# A nanobody against a DUF4232 domain-containing protein

The target is a DUF4232 domain-containing protein from Microbacteriaceae.

Target sequence: MAAVTGSRAARLDAAAENARANGHTLGSVPDPDVPVTPPPTIAPAAAEPAADWCTPDQAALLLGDSDAAMGHRTLSIQAMNFTDSPCTLSGYPDLAFADESGSALDVTLVPGGTFMTTDEGPVPIVVPAGGYAIARLGWGAMATADVPTTYTLYAALYPGLVRGSWPSTLDIVAGGEVSVTAWSLTDASPDPQP

Starting nanobody, numbered sequentially along the chain: QVQLQESGGGLVQAGGSLRLSCAASGSILDFQLMGWYRQAPGKQRELVAVIYFGRTFYADSVKGRFTISRDNAKNTVYLQMDSLRPEDTAVYYCNAIPYMSVSEQYWGQGTQVTVSS

A model of the two together, with the target as the first chain:
């Protein structure tokens, strides 16, 4: 169980730590003269999750390792099961992106791998107690114009959950594409370099 | 360069309490997760508690008895252990995961907790 009641200072400290690492505080303050339309806190889900699906009280989303090659970027996301019981994940993480003002970016999510990532496909997986699942984002990072970029990553284990937010200065731009792999227990290596 | 230093272990009677501390030192690091694991002789290391963006996770065996907390200003995580039992006897290890790097996790050297019946 996630206990938020006795830990107000820890919650504030964690949020400040995230903001500092990615410049969130500097770029997240809304300009009152410009309308801000943040991403929805919950994306619609097609169906109720099954009883054995991982919940936010069982699994934590962590931003994992990044990599870069030949103008391409990757970022892993882990769902770590911190309970004594296995739970199920299926499909793709729910993702959204916001610019420096906090407004949602128009970014197209494309299921699948890239030359740096491998998509095992959206099959149900069982995340063991104390284990984790991994998904990977991939995108081309050769922005050369004054196009808004990502300052906040929003994510959830799957649609229908409240999204967490991570201050993340990423060179994912408005109008861009991000490939995303399904949840997998396999930490597949990138495909050979082009 | 980053080091985790545990303290607060020792010998305690069943039903007693201990408070473990783990301070991170070295370069300034942002940690997205800090936590405690334990390992009894002949057993695998197991999760005790983690704290993650103001959320906490506890192993079922310690829920209601142990409380994890964090002081980000000091880069320190605490484990308050109440109602201790002989089966809580183990070496307790501090763990920290940096922001945007799960492969560069940090571990302390461990502190012994012994609960006598």

All structures here are computed, and the effect of each substitution is judged from how a structure prediction rates the interface, not from measurement.

## CDR2 and the target's 56–60 segment

The first mutant is F53N/F57I/V102A. In the starting nanobody, which serves as the reference, F53 rests on target W166, F57 covers target D57, A59, A60 and F82, and V102 in CDR3 meets target L62, G64, D65 and Q78. Predicted binding is improved, and this mutant becomes the reference. N53 reaches target G164 as well as W166, I57 adds target Q58, and A102 only grazes the surface. The nanobody shifts, so that its Y52 hydrogen-bonds to the target backbone at P56 and A59, and its R55 at V162. Smaller side chains may permit this seating, though none can be credited alone.

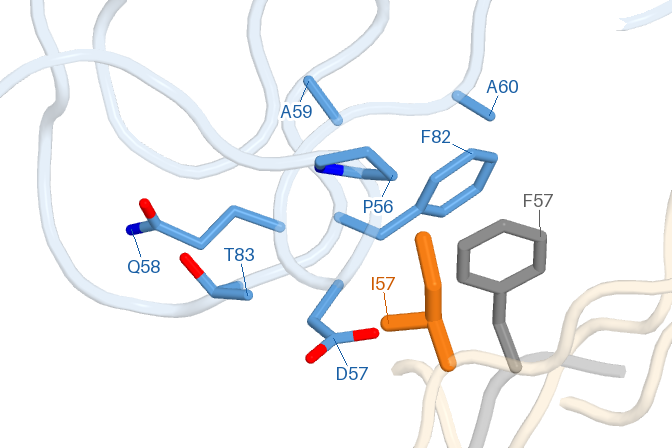
F57I, with the old side chain in gray, the new in orange and target residues, including D57, A60 and F82, in blue. Dashes in these pictures mark polar contacts in a single prediction; some don't hold up in repeat predictions, and the text doesn't count them.

N53Y/I57G/A102N alters the same three positions, with their contacts to target G164 and W166, the 57–60 stretch and F82, and, lightly, Q78. The result is a large predicted loss. No reliable pose emerges, so explanations are tentative: tyrosine restores bulk at 53, while glycine removes the side chain that covered target F82.

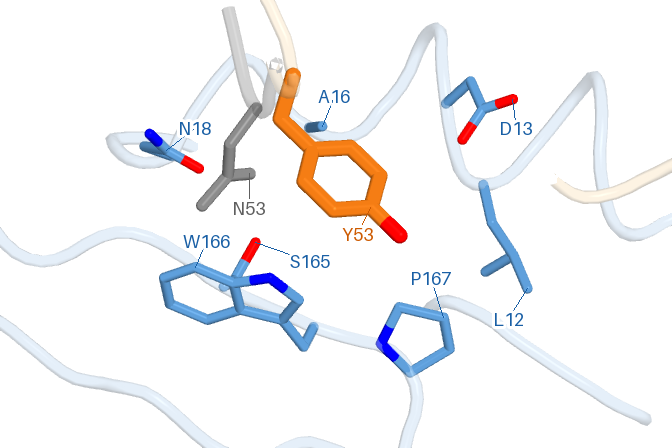
N53Y laid onto the reference pose, near target S165, W166 and P167.

N53D/T56N changes the asparagine lying on target G164 and W166 and a threonine that brushes target D57. The calculation strongly disfavors it. D53 scarcely reaches G164, N56 has no stable partner, and the pose shifts, undoing the newly gained backbone bonds of binder Y52 and R55. A salt bridge from R55 to target D57 returns but does not compensate. Aspartate may fit poorly because it replaces a hydrogen-bond donor with a charge that is costly to bury.

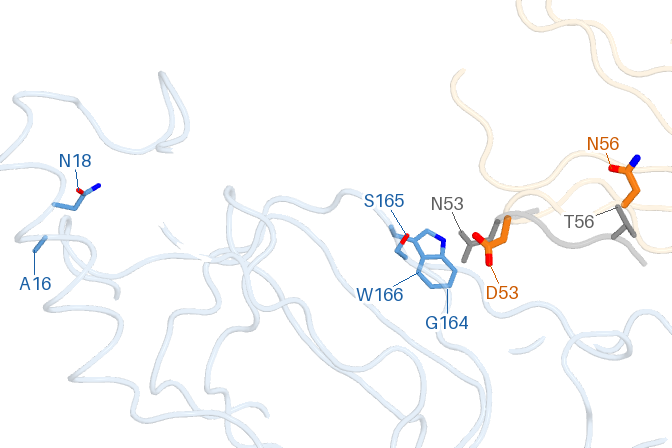
N53D/T56N with target G164, S165 and W166.

In N53M/G54I/I57V, the residues on target W166 and F82 change along with a glycine that has no lasting target contact. This mutant is far inferior by the score and cannot be placed with confidence. Glycine can adopt turn conformations that branched isoleucine resists, so a distorted CDR2 is one possible cause.

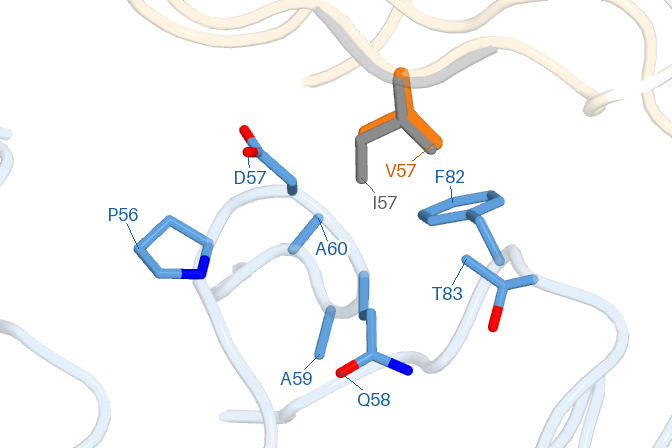
I57V laid onto the reference pose, beside target D57, A60 and F82.

Y52W/A102W replaces the tyrosine that bonds to the target backbone at P56 and A59 and rests on A60, plus the alanine skimming target L63–D65 and Q78. Predicted binding is sharply reduced, with no dependable pose. Tryptophan lacks the tyrosine hydroxyl, and either large ring could crowd the interface.

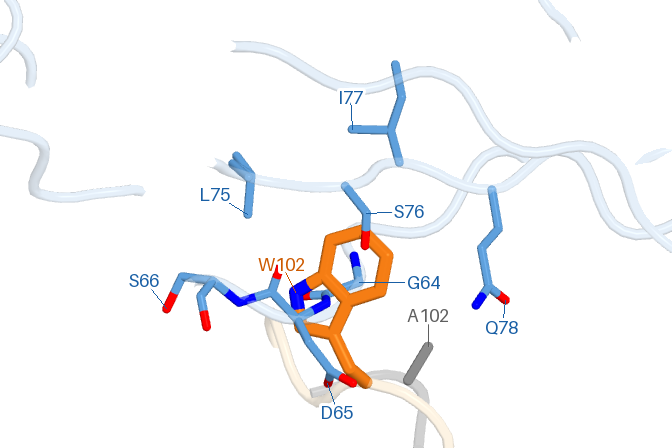
A102W laid onto the reference pose, near target G64, D65 and Q78.

## CDR3 and the surface around target D65 and W166

Y99F/S101A removes two hydroxyls, from the tyrosine lying on target W166 and P167 and the serine hydrogen-bonded to target D65. Predicted binding is essentially unchanged, and the reference stays. F99 keeps the same packing, while A101 makes only glancing contact with target L63–D65. Neither hydroxyl appears essential.

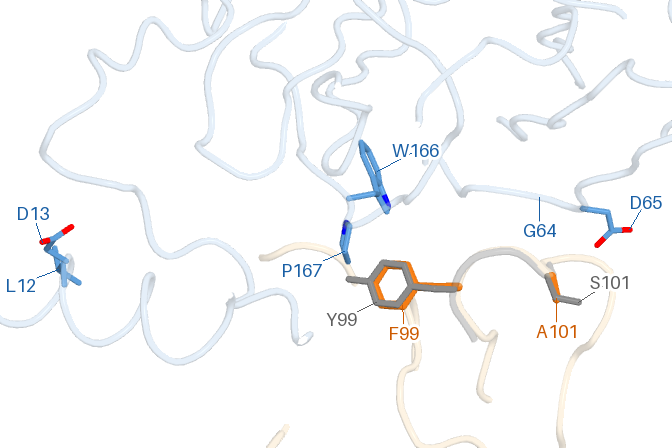
Y99F/S101A with target G64, D65, W166 and P167.

N53F/I57F/S101K restores the two original phenylalanines, at positions facing target G164/W166 and the 57–60 stretch, and replaces the serine bonded to target D65. It is predicted to weaken binding. F53 touches only target W166, F57 only D57 and F82, and K101 hardly engages. Binder Y52 slides back to target L61, giving up its bonds to P56 and A59. This reversal suggests that the smaller CDR2 residues support the favored seating, although the lysine's effect is not isolated.

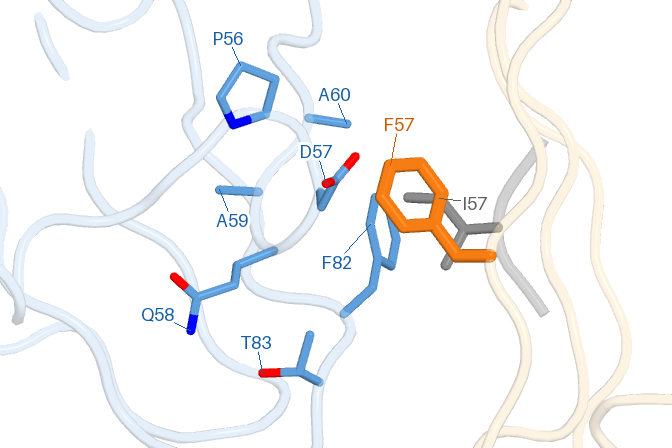
I57F with target D57, A59, A60 and F82.

F31E/S103H changes a CDR1 phenylalanine with no consistent target contact and another serine hydrogen-bonded to target D65. A large predicted loss follows, and the pose becomes uncertain. Histidine may fit poorly beside D65, or F31 may support the shape of its own loop; the contacts cannot decide.

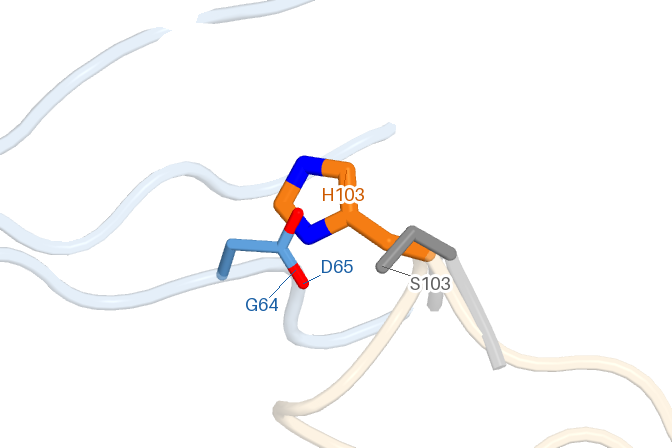
S103H laid onto the reference pose, beside target G64 and D65.

## The CDR1 and CDR2 face near target A60 and L62

F31N/Y52M/Y99F combines the noncontacting position 31 with the tyrosines that face target P56, A59 and A60 and target W166 and P167. It is strongly disfavored, and no credible complex is modelled. Since Y99F was tolerated earlier, suspicion falls on the other two substitutions. Methionine cannot reproduce the hydroxyl bonds of Y52.

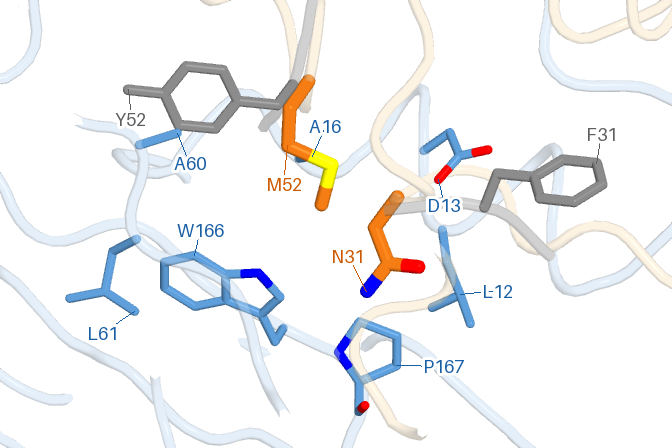
Y52M and F31N laid onto the reference pose, with target A60, L61 and W166.

Q32R/Y52F/S101N replaces a glutamine that lies on target L62 and bonds to the L63 backbone, the tyrosine bonded to target P56 and A59, and the serine at target D65. The mutant is far inferior by the score and has no settled pose. Phenylalanine keeps the ring but not the hydroxyl, again pointing to the hydrogen bonds of Y52. Arginine beside the target's leucines could also be responsible.

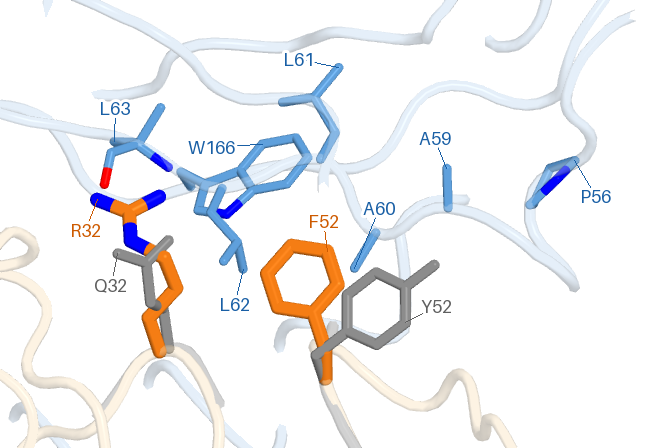
Y52F and Q32R laid onto the reference pose, with target P56, A59, L62 and L63.

Y52T/G54K/S101P changes that same tyrosine and serine, along with the contact-free CDR2 glycine. Predicted binding falls steeply, leaving the placement unresolved. Threonine has a hydroxyl but is probably too short to stand in for tyrosine, and the other two substitutions may strain their loops.

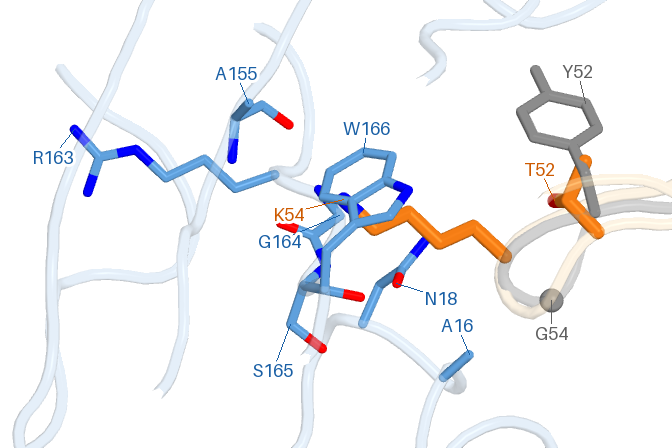
Y52T/G54K laid onto the reference pose, near target R163, G164, S165 and W166.

## Target F82 and its neighbors

L33F/I57P/S103E replaces the leucine on target L62 and F82, the isoleucine spanning target D57–A60 and F82, and the serine bonded to target D65. The calculation shows a large predicted gain, and this mutant becomes the reference. F33 now touches target A60, L62, M80 and F82, while P57 keeps D57 and F82. Binder Y52 and Y37 also engage F82, and A102 settles on target Q78. Fuller coverage of this hydrophobic patch is a plausible reason, perhaps helped by proline stiffening CDR2. E103 places a negative charge near target D65, so it may be tolerated rather than helpful.

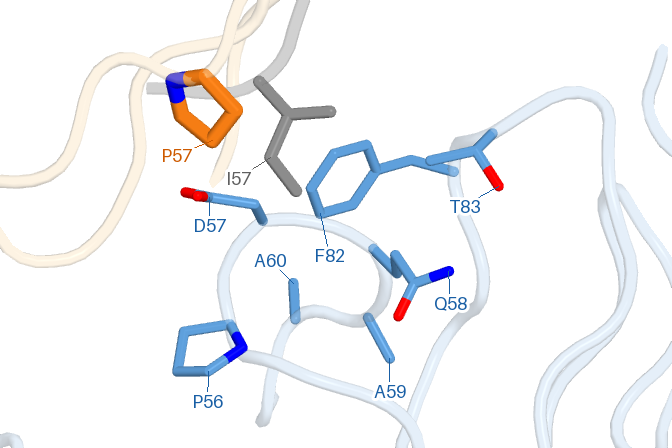
I57P with target D57, A60 and F82.

Y52L/E103D shortens that glutamate near target D65 and replaces the tyrosine, which now rests on target F82 as well as A60 and still bonds to P56 and A59. It is predicted to weaken binding greatly, and no trustworthy pose is found. Leucine offers neither ring nor hydroxyl, and aspartate has less freedom to turn its charge away from D65.

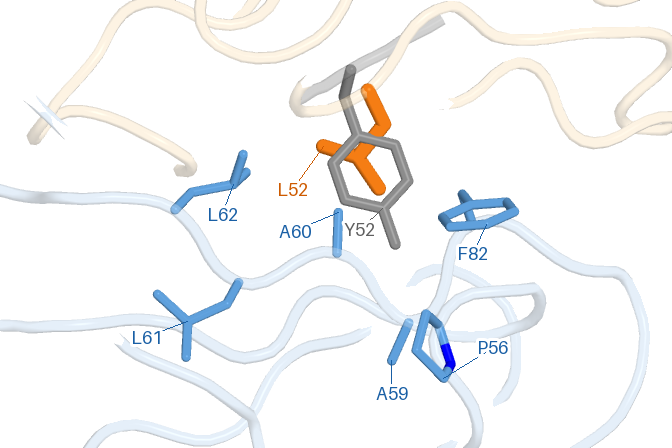
Y52L laid onto the reference pose, with target P56, A59, A60 and F82.

## CDR3 along the target's 63–65 strand

Y99L/S101K replaces the tyrosine that touches target L63, W166 and P167 and bonds to the P167 backbone, and a serine that now only skims target L63–D65. The mutant is superior by the score and is carried forward as the reference. In a shifted pose, L99 retains W166 and P167, K101 forms a backbone-to-backbone hydrogen bond with target L63, and binder Q32 gains a bond to target W166, while binder Y37 loses its bond to F82. No lysine salt bridge appears. The smaller residue at 99 may let CDR3 settle against the strand, but the two effects are not separated.

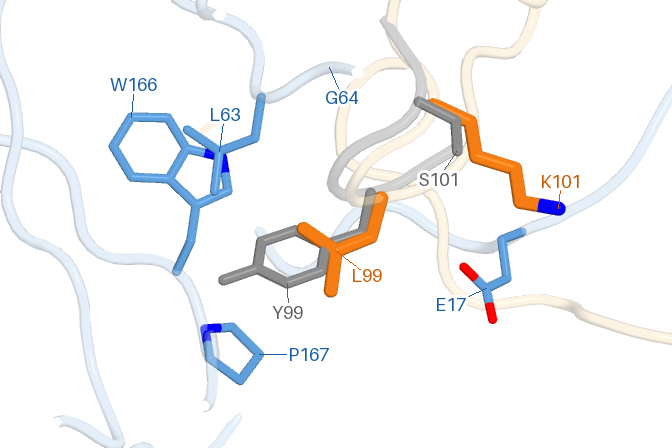
Y99L/S101K, with the earlier binder laid onto the new pose, near target L63, G64, W166 and P167.

L29I/F31T/E103F changes two CDR1 residues without persistent target contacts and the glutamate, which now lies on target G64 and D65 and bonds to the D65 backbone. The outcome is a large predicted loss, without a convincing pose. Relieving charge repulsion does not rescue this combination. Phenylalanine cannot make a side-chain hydrogen bond, and the CDR1 changes may disturb the loop carrying Q32 and F33.

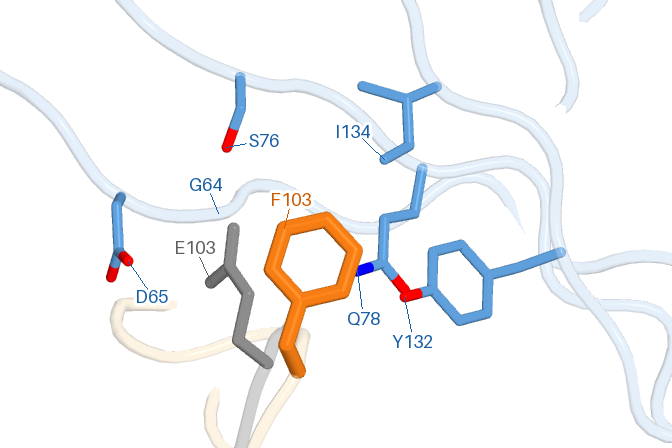
E103F laid onto the reference pose, near target G64, D65 and Q78.

P57L/P98K/L99F replaces the proline on target D57 and F82, a CDR3 proline with no regular target contact, and the leucine on target W166 and P167. Predicted binding is much reduced. L57 keeps the same partners, K98 finds none, and F99 bonds through its backbone to W166. The pose moves, however, parting binder F33 from target L62 and binder N53 from target G164 and S165. Removing two prolines may loosen the loops that position these residues.

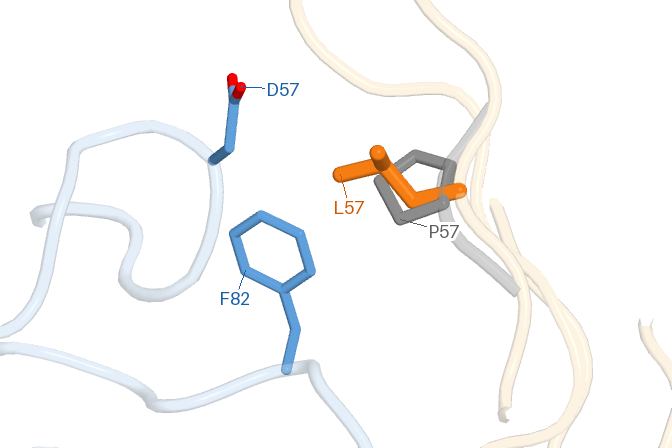
P57L, with the earlier binder laid onto the new pose, beside target D57 and F82.

## What the target asks of a binder

The best design carries L33F/F53N/F57P/Y99L/S101K/V102A/S103E. It is far superior to the start by the score, and its interface is predicted with confidence.

Final sequence: QVQLQESGGGLVQAGGSLRLSCAASGSILDFQFMGWYRQAPGKQRELVAVIYNGRTPYADSVKGRFTISRDNAKNTVYLQMDSLRPEDTAVYYCNAIPLMKAEEQYWGQGTQVTVSS

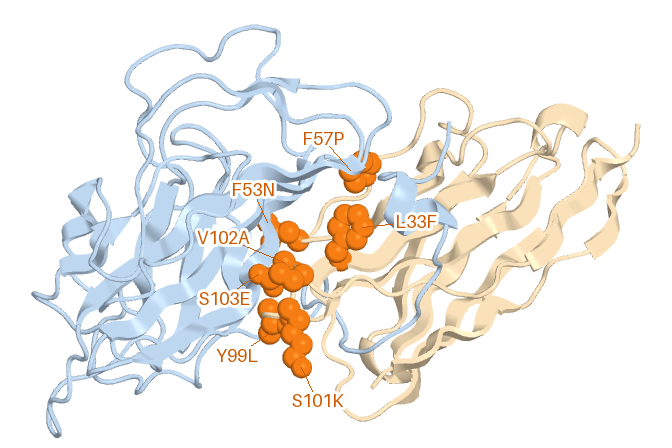
The whole final complex, with the target in pale blue, the binder in pale orange and side chains that differ from the start as orange spheres.

The predictions favor hydrophobic coverage of target A60, L62, M80 and F82, centered on an aromatic F33 and supported by binder L47, V50, I97 and a compact P57. They also favor hydrogen bonds to the target backbone: binder Y52 to P56 and A59, a small, neutral N53 to S165, and Q32 to L63. In CDR3, nonpolar L99 covers target W166 and P167, M100 meets target L63 and L75, and the main chain of K101 and a small A102 pairs with L63. Charge complementarity seems secondary, since E103 is accommodated beside target D65.

The calculations argue against replacing binder Y52, placing bulk or negative charge at 53, or enlarging 102. They also counsel caution at binder F31, G54 and P98, which lack steady target contacts but may shape the loops. Every mutant carried several substitutions, so these preferences are inferred from combinations.